User: The target is the germination protease from Eubacteriales: MVGLGNRAITPDNIGPKAADQTMVTRHLVERVPEHFGSFRPVAALAAGVLGTTGMESGELVRAVAETLRPACVIAVDALASRSLRRVCRTIQLADTGITPGSGVGNARAALNAETLGVPVIAVGVPTVVDAATLTCDVLAEAGKGELNPAALQGAGDGLIVTPKDIDTQVHDLAKVIGYGINLALHTGLTIEDVELFLS

The starting binder is a nanobody, numbered sequentially along its chain: QVQLVETGGGSVQAGDSLTLSCAASERLTGKYSVGWYRQVPGKEREPVAALIYIGSITNYADSVEGRFTISRDNAKNTMYLRMSSLKPEDTAVYYCAAIRYSNYPDLYSYWGQGTQVTVSS

A model of the two together, with the target as the first chain:
């Protein structure tokens, strides 16, 4: 499992927060196989961002994947929404991978089966809307017709909008994602079992 | 500092049953896995049975599977190994162990002093 995004930025920290909620077992399976040999080996990483680590997150993830040789990578990241109605309302799953930073016009190399050499499952949550998209949605709801978002470029560029309660929503969604990953990877465990492990 | 004390060892005949007890000095939470190991003089210590508290997952060595049962009593902070259909090959010193798993770089393990089991033919 890899958590993408900047831990210091609330609408971008869902990946790191989901990594903190992940039940890690790889070291137990390797060091104490007589106890944990039946467990799925799980490792987790909050990859960080170029501005805080000096490394592209994709470079770090690829280096770790080459060393650990996992059966798959689960990548968790925040997304930009195209719709106000979807912000913090959906958890999106894909098997085609993820491109870090694409939602904010800062696209990096994709994380997918081609770039990592292993299957990649992407888990994304829309946490922000750009100001131009928000303006189009508001005008459409007010009955002003549909506007082309490109016509609004330059008027709200570099501005992103997030809910007032984003801290609570990201916290809750990161827990939901963490529980979903843990129950999917550790079949036969209950939510209570996972909570006891992480406590 | 977890302290473990094994009891219930002794001498028995082949085919008999024996139950070992391991009392812990404190309550072992779901952050622990517990197990039984045995050692014949001149050989390395080998795993016998393990119990992971979460999910109540048990593991057994092939040589004891179907004959030995690991269990626990949380109210008494005690772990058990019920040994049935004992063979002379089961003669060893039996140790209980507790392993605290965490996100720290090192795993902690705690060992008892051991209890002798002797199985005569």
């Amino acid at each position: 499992m890899v958590g993408l995004g900047n831990r210091a930025i609330t609408p971008d920290n869902i990946g790191p927060k989901a990594a903190d909620q992940t039940m890690v077992t790889r070291h137990l399976v390797e060091r104490v196989p007589e106890h944990f040999g039946s467990f799925r080996p799980v490792a987790a990483l909050a990859a960080g961002v170029l501005g805080t680590t000096g490394m592209e997150s994709g470079e770090l993830v690829r280096a770790v994947a080459e060393t650990l040789r996992p059966a798959c990578v689960i990548a968790v990241d925040a997304l930009a929404s195209r719709s106000l109605r979807r912000v913090c309302r959906t958890i999106q799953l894909a098997d085609t991978g993820i491109t870090p930073g694409s939602g904010v016009g800062n696209a990096r190399a994709a994380l997918n089966a081609e770039t990592l050499g292993v299957p990649v499952i992407a888990v994304g949550v829309p946490t922000v809307v750009d100001a131009a998209t928000l303006t189009c949605d508001v005008l459409a709801e007010a009955g002003k017709g549909e506007l082309n978002p490109a016509a609004l470029q330059g008027a709200g560029d570099g501005l992103i909008v997030t809910p007032k309660d984003i801290d609570t929503q990201v916290h809750d969604l990161a827990k939901v994602i963490g529980y979903g990953i843990n129950l999917a990877l550790h079949t036969g465990l209950t939510i209570e079992d996972v909570e006891l492990f992480l406590s | 500092q977890v302290q473990l004390v094994e009891t219930g060892g002794g001498s028995v005949q082949a085919g008999d049953s024996l139950t070992l007890s391991c009392a812990a000095s404190e309550r072992l939470t779901g952050k622990y896995s517990v197990g039984w190991y045995r050692q014949v003089p001149g050989k390395e210590r080998e795993p016998v049975a393990a119990l992971i508290y979460i999910g109540s997952i048990t593991n057994y060595a092939d040589s004891v599977e179907g004959r030995f049962t690991i269990s626990r009593d949380n109210a008494k902070n005690t772990m058990y190994l019920r040994m049935s259909s004992l063979k002379p090959e089961d003669t060893a010193v039996y140790y209980c162990a507790a392993i605290r798993y965490s996100n720290y770089p090192d795993l902690y393990s705690y060992w008892g002093q051991g209890t002798q089991v002797t199985v005569s033919s």

Model: All structures and changes in binding here come from prediction, not measurement.

User: Does changing the binder's isoleucine 52 to leucine, isoleucine 54 to arginine and isoleucine 99 to histidine reduce binding?

Model: Yes, predicted binding falls sharply, so the start remains the working design. In CDR2, Ile52 packs against the target's His35, Phe36 and Phe39, and Ile54 against its Leu189, Asp193, Leu196 and Phe197. Ile99 in CDR3 touches target His35. The variant has no reliable placement; arginine may suit that largely hydrophobic patch poorly.

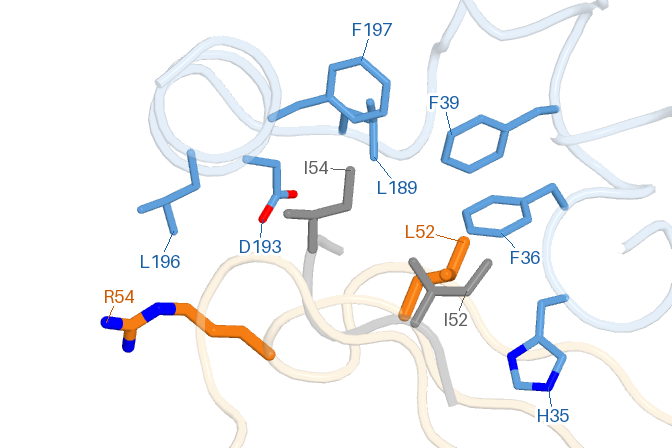
Isoleucine 52 to leucine and isoleucine 54 to arginine near target Phe36 and Phe197, with old side chains gray, new ones orange and target residues blue. In every panel, a dashed line is a polar contact in that particular model; only those that persist from model to model count as bonds in the text.

User: Is a step with isoleucine 52 to valine, isoleucine 99 to valine and CDR3's serine 109 to isoleucine worth pursuing?

Model: Yes, it is predicted to bind better and becomes the working design. Both valines keep the isoleucines' partners, and position 109 has no lasting target contact either way. Smaller branched side chains may fit more comfortably around target His35, but the contacts don't explain the gain.

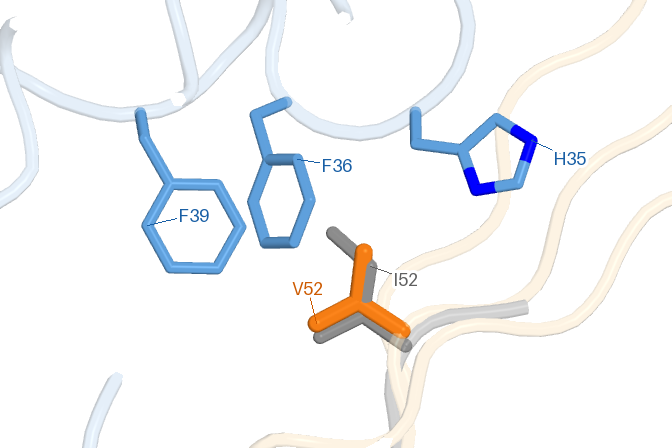
Isoleucine 52 to valine beside target His35, Phe36 and Phe39.

User: Would valine 52 to alanine, tyrosine 101 to tryptophan and leucine 107 to methionine bind better or worse?

Model: Much worse, by prediction, and no dependable pose emerges. In the working design's CDR3, Tyr101 lies against target Leu28, Phe36 and Phe197, and Leu107 against target Val32. Tryptophan may crowd its site, while alanine may leave a gap.

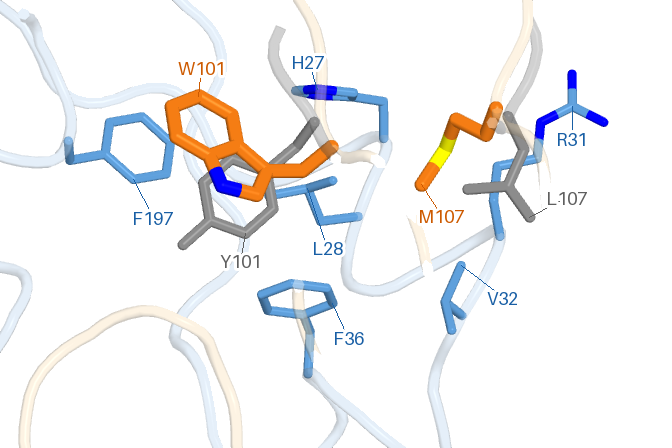
Tyrosine 101 to tryptophan and leucine 107 to methionine near target Leu28, Val32, Phe36 and Phe197.

User: What do glycine 35 to serine, isoleucine 57 to leucine and tyrosine 104 to arginine do to affinity?

Model: They greatly reduce predicted affinity. CDR1's Gly35 only grazes target His35; serine hydrogen-bonds to it, but framework Tyr37 loses its own bond to that histidine, perhaps a poor trade. Leu57 in CDR2 still meets target Phe39, while Arg104 in CDR3 gives up the tyrosine's contact with target His27.

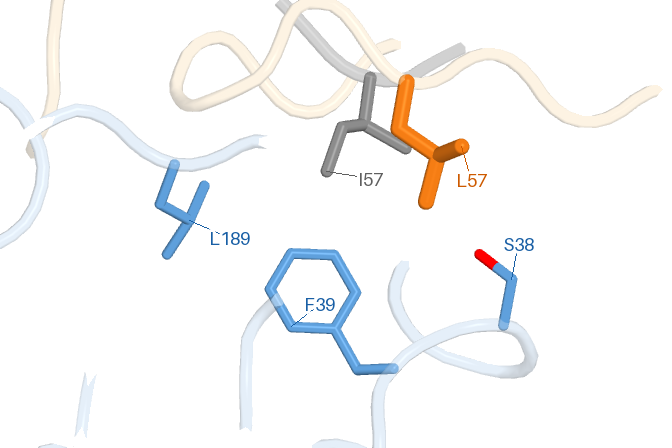
Isoleucine 57 to leucine beside target Ser38, Phe39 and Leu189.

User: How do lysine 31 to leucine and leucine 107 to valine affect the bound state?

Model: They stabilise it in the prediction, and both carry forward. In CDR1, position 31 swaps a hydrogen bond to the target's Ser199 backbone for packing against its Leu196. Position 107 shifts from target Val32 to Arg31. Binder Asp106 gains a salt bridge to that arginine, and binder Ile54 gains contact with target Leu196; any of these could contribute.

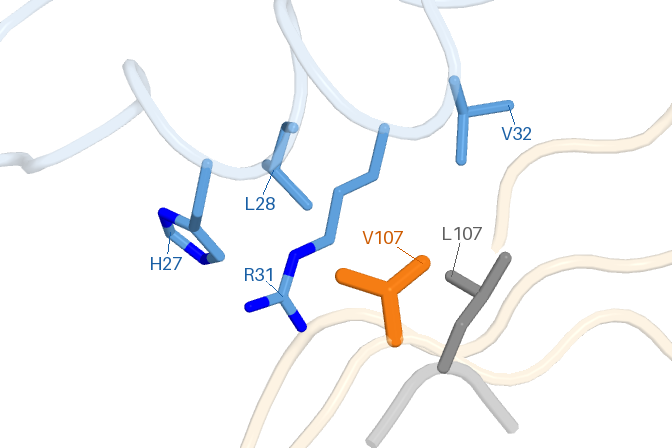
Leucine 107 to valine near target Leu28, Arg31 and Val32.

User: Do serine 33 to glutamine, valine 52 to methionine and isoleucine 54 to lysine reduce binding?

Model: Yes, predicted binding drops steeply, without a trustworthy pose. CDR1's Ser33 hydrogen-bonds to target His35, and Val52 rests on target Phe36 and Phe39. Longer side chains may not fit there, and lysine brings charge to Ile54's mostly nonpolar site.

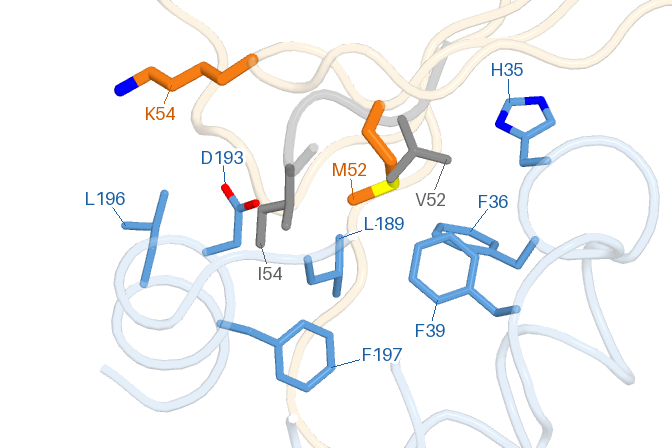
Isoleucine 54 to lysine and valine 52 to methionine, overlaid on the earlier design's pose near target Phe36, Phe39 and Phe197.

User: Is the variant with alanine 50 to lysine, isoleucine 57 to aspartate and aspartate 106 to tyrosine worth pursuing?

Model: No, it is expected to bind far worse and cannot be placed confidently. CDR2's Ala50 touches target His35 and Ile57 touches target Phe39, so burying charges there is probably costly. Tyrosine also cannot keep Asp106's salt bridge to target Arg31.

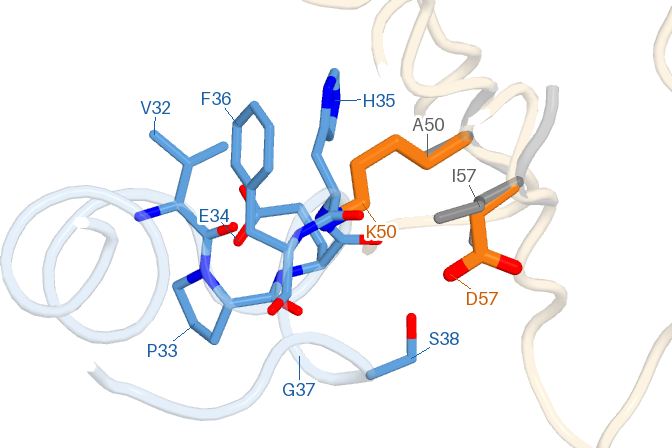
Alanine 50 to lysine and isoleucine 57 to aspartate, overlaid on the earlier design's pose near target Glu34, His35 and Phe36.

User: Would valine 52 to proline, isoleucine 54 to phenylalanine and valine 99 to isoleucine bind better or worse?

Model: Far worse than the working design, by prediction, with no credible pose. Proline may distort CDR2, and phenylalanine may be too bulky against target Leu189 and Phe197. Ile99, replacing a valine that touches target Val32, merely restores the starting residue and seems a less likely cause.

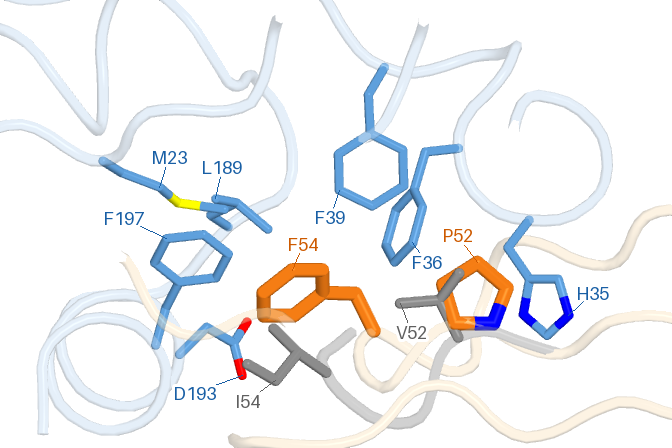
Isoleucine 54 to phenylalanine and valine 52 to proline near target Phe36, Phe39, Leu189 and Phe197.

User: What do leucine 31 to lysine, proline 105 to glycine and valine 107 to isoleucine do to affinity?

Model: They raise predicted affinity, giving a new working design. Lys31 trades packing on target Leu196 for hydrogen bonds to the target's Phe197 and Ser199 backbones. Where CDR3's Pro105 had no stable contact, glycine's backbone hydrogen-bonds to target Arg31. Ile107 keeps touching that arginine and adds target Leu28 and Val32. Together these apparently outweigh the loss of binder Asp106's salt bridge.

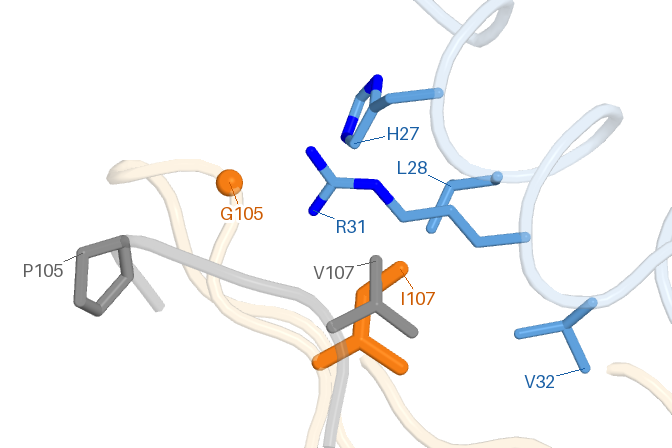
Valine 107 to isoleucine and proline 105 to glycine near target Leu28, Arg31 and Val32.

User: How do glycine 30 to serine and tyrosine 104 to threonine affect the bound state?

Model: Its predicted stability is essentially unaltered, so neither is kept. Position 30 in CDR1 only brushes target Leu196 with either residue, and position 104 now has no persistent target contact to lose.

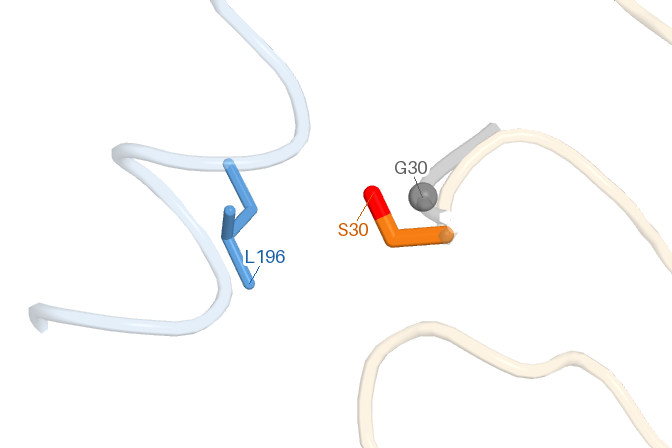
Glycine 30 to serine near target Leu196.

User: Do valine 52 to leucine, glycine 55 to arginine and valine 99 to serine reduce binding?

Model: Yes, the predicted loss is large. Leu52 keeps valine's partners, but Arg55 in CDR2 loses glycine's backbone hydrogen bond to target Asp193. Ser99 leaves target Val32 and scarcely reaches His35, and binder Ser33 and Tyr37 both lose their hydrogen bonds to that histidine. New packing by binder Tyr53 against target Leu196 and Phe197 seemingly cannot compensate.

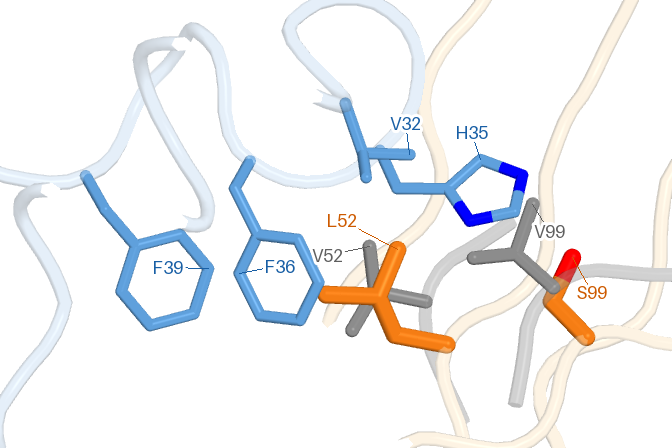
Valine 52 to leucine and valine 99 to serine near target Val32, His35, Phe36 and Phe39.

User: Is a step with glycine 30 to serine, tyrosine 53 to phenylalanine and tyrosine 104 to threonine worth pursuing?

Model: Not for binding, which is predicted to stay about the same. Ser30 still just skims target Leu196, and positions 53, in CDR2, and 104 have no steady partner before or after. Tyr53's hydroxyl appears dispensable.

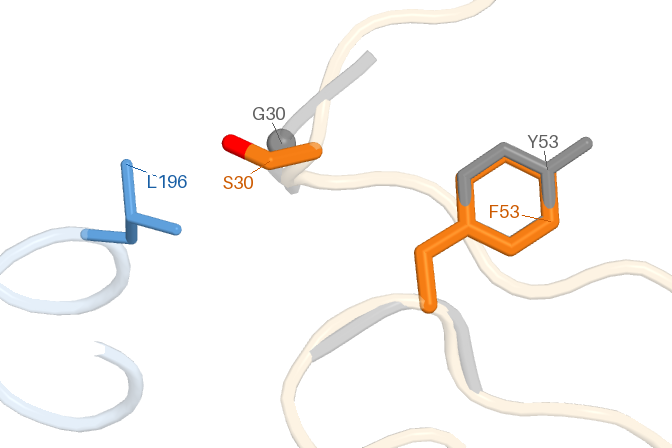
Glycine 30 to serine and tyrosine 53 to phenylalanine, with target Leu196.

User: Would glycine 55 to leucine, valine 99 to isoleucine and isoleucine 107 to leucine bind better or worse?

Model: Worse than the working design, the prediction says. Leu55 reaches target Phe39, Gly188 and Leu189 but forfeits the bond to Asp193. Ile99 keeps valine's contacts, while Leu107 lets go of target Leu28 and Val32, and binder Lys31 loses target Phe197. These losses probably outweigh binder Asn103's new hydrogen bonds to the target's Thr22 and Val24 backbones.

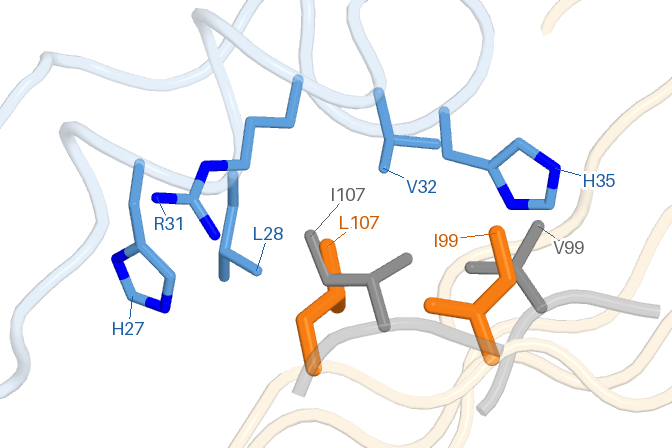
Isoleucine 107 to leucine and valine 99 to isoleucine near target Leu28, Arg31, Val32 and His35.

User: What do glycine 55 to tyrosine, isoleucine 57 to valine and asparagine 59 to leucine do to affinity?

Model: They lower predicted affinity substantially. Tyr55 packs against target Phe39 and Leu189, again at the expense of the Asp193 bond. Val57 keeps target Phe39 but loses Leu189. CDR2's Asn59 hardly touches target Glu34, whereas leucine presses against this charged residue, possibly a poor match.

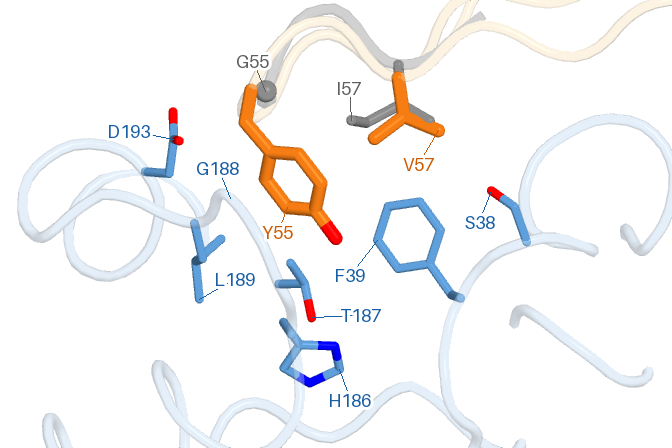
Glycine 55 to tyrosine and isoleucine 57 to valine near target Phe39, Leu189 and Asp193.

User: How do glycine 30 to serine, tyrosine 53 to phenylalanine and tyrosine 104 to proline affect the bound state?

Model: It is predicted to be about as stable, so the working design stands. All three positions remain marginal to the interface. Binder Asn103 loses its hydrogen bond to the target's Ser199 backbone, suggesting that bond matters little.

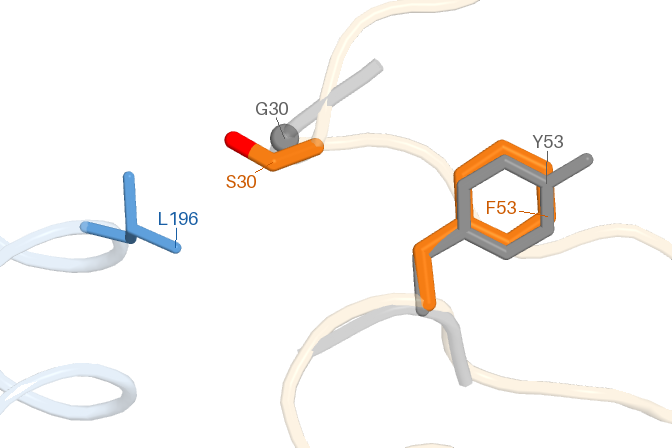
Glycine 30 to serine and tyrosine 53 to phenylalanine, shown with target Leu196.

User: Which design is best overall?

Model: The working design from step nine: QVQLVETGGGSVQAGDSLTLSCAASERLTGKYSVGWYRQVPGKEREPVAALVYIGSITNYADSVEGRFTISRDNAKNTMYLRMSSLKPEDTAVYYCAAVRYSNYGDIYIYWGQGTQVTVSS

It differs from the start by isoleucine 52 to valine, isoleucine 99 to valine, proline 105 to glycine, leucine 107 to isoleucine and serine 109 to isoleucine. It is predicted to bind far better, with moderate confidence in the modelled interface.

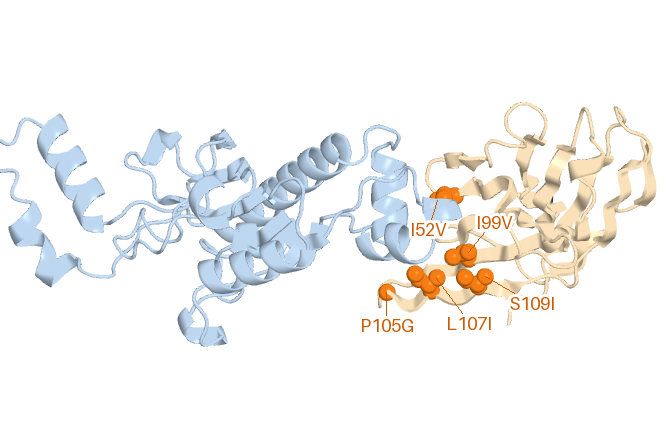
The whole final complex, with the target pale blue, the binder pale orange and side chains that differ from the start as orange spheres.

User: What does this target want from a binder?

Model: The predictions favor compact side chains around target His35, Phe36 and Phe39: the binder's Ala50, Val52 and Val99, with Ser33 and Tyr37 hydrogen-bonding to the histidine. They favor hydrophobic packing from binder Ile54 on target Leu196 and Phe197, Ile57 on Phe39 and Leu189, Tyr101 on Leu28, Phe36 and Phe197, and Ile107 on Leu28, Arg31 and Val32. Binder Gly55 and Gly105 offer backbone hydrogen bonds to target Asp193 and Arg31, while Lys31 bonds to the backbone at the target's C-terminal end.

They disfavor charge or extra bulk at binder positions 50, 52, 54 and 57, replacing Gly55 with a large residue, and disturbing the hydrogen bonds to target His35. The substitutions tried at binder positions 30, 53 and 104 offer no predicted gain. Because substitutions always come in groups, each single-position preference remains an inference.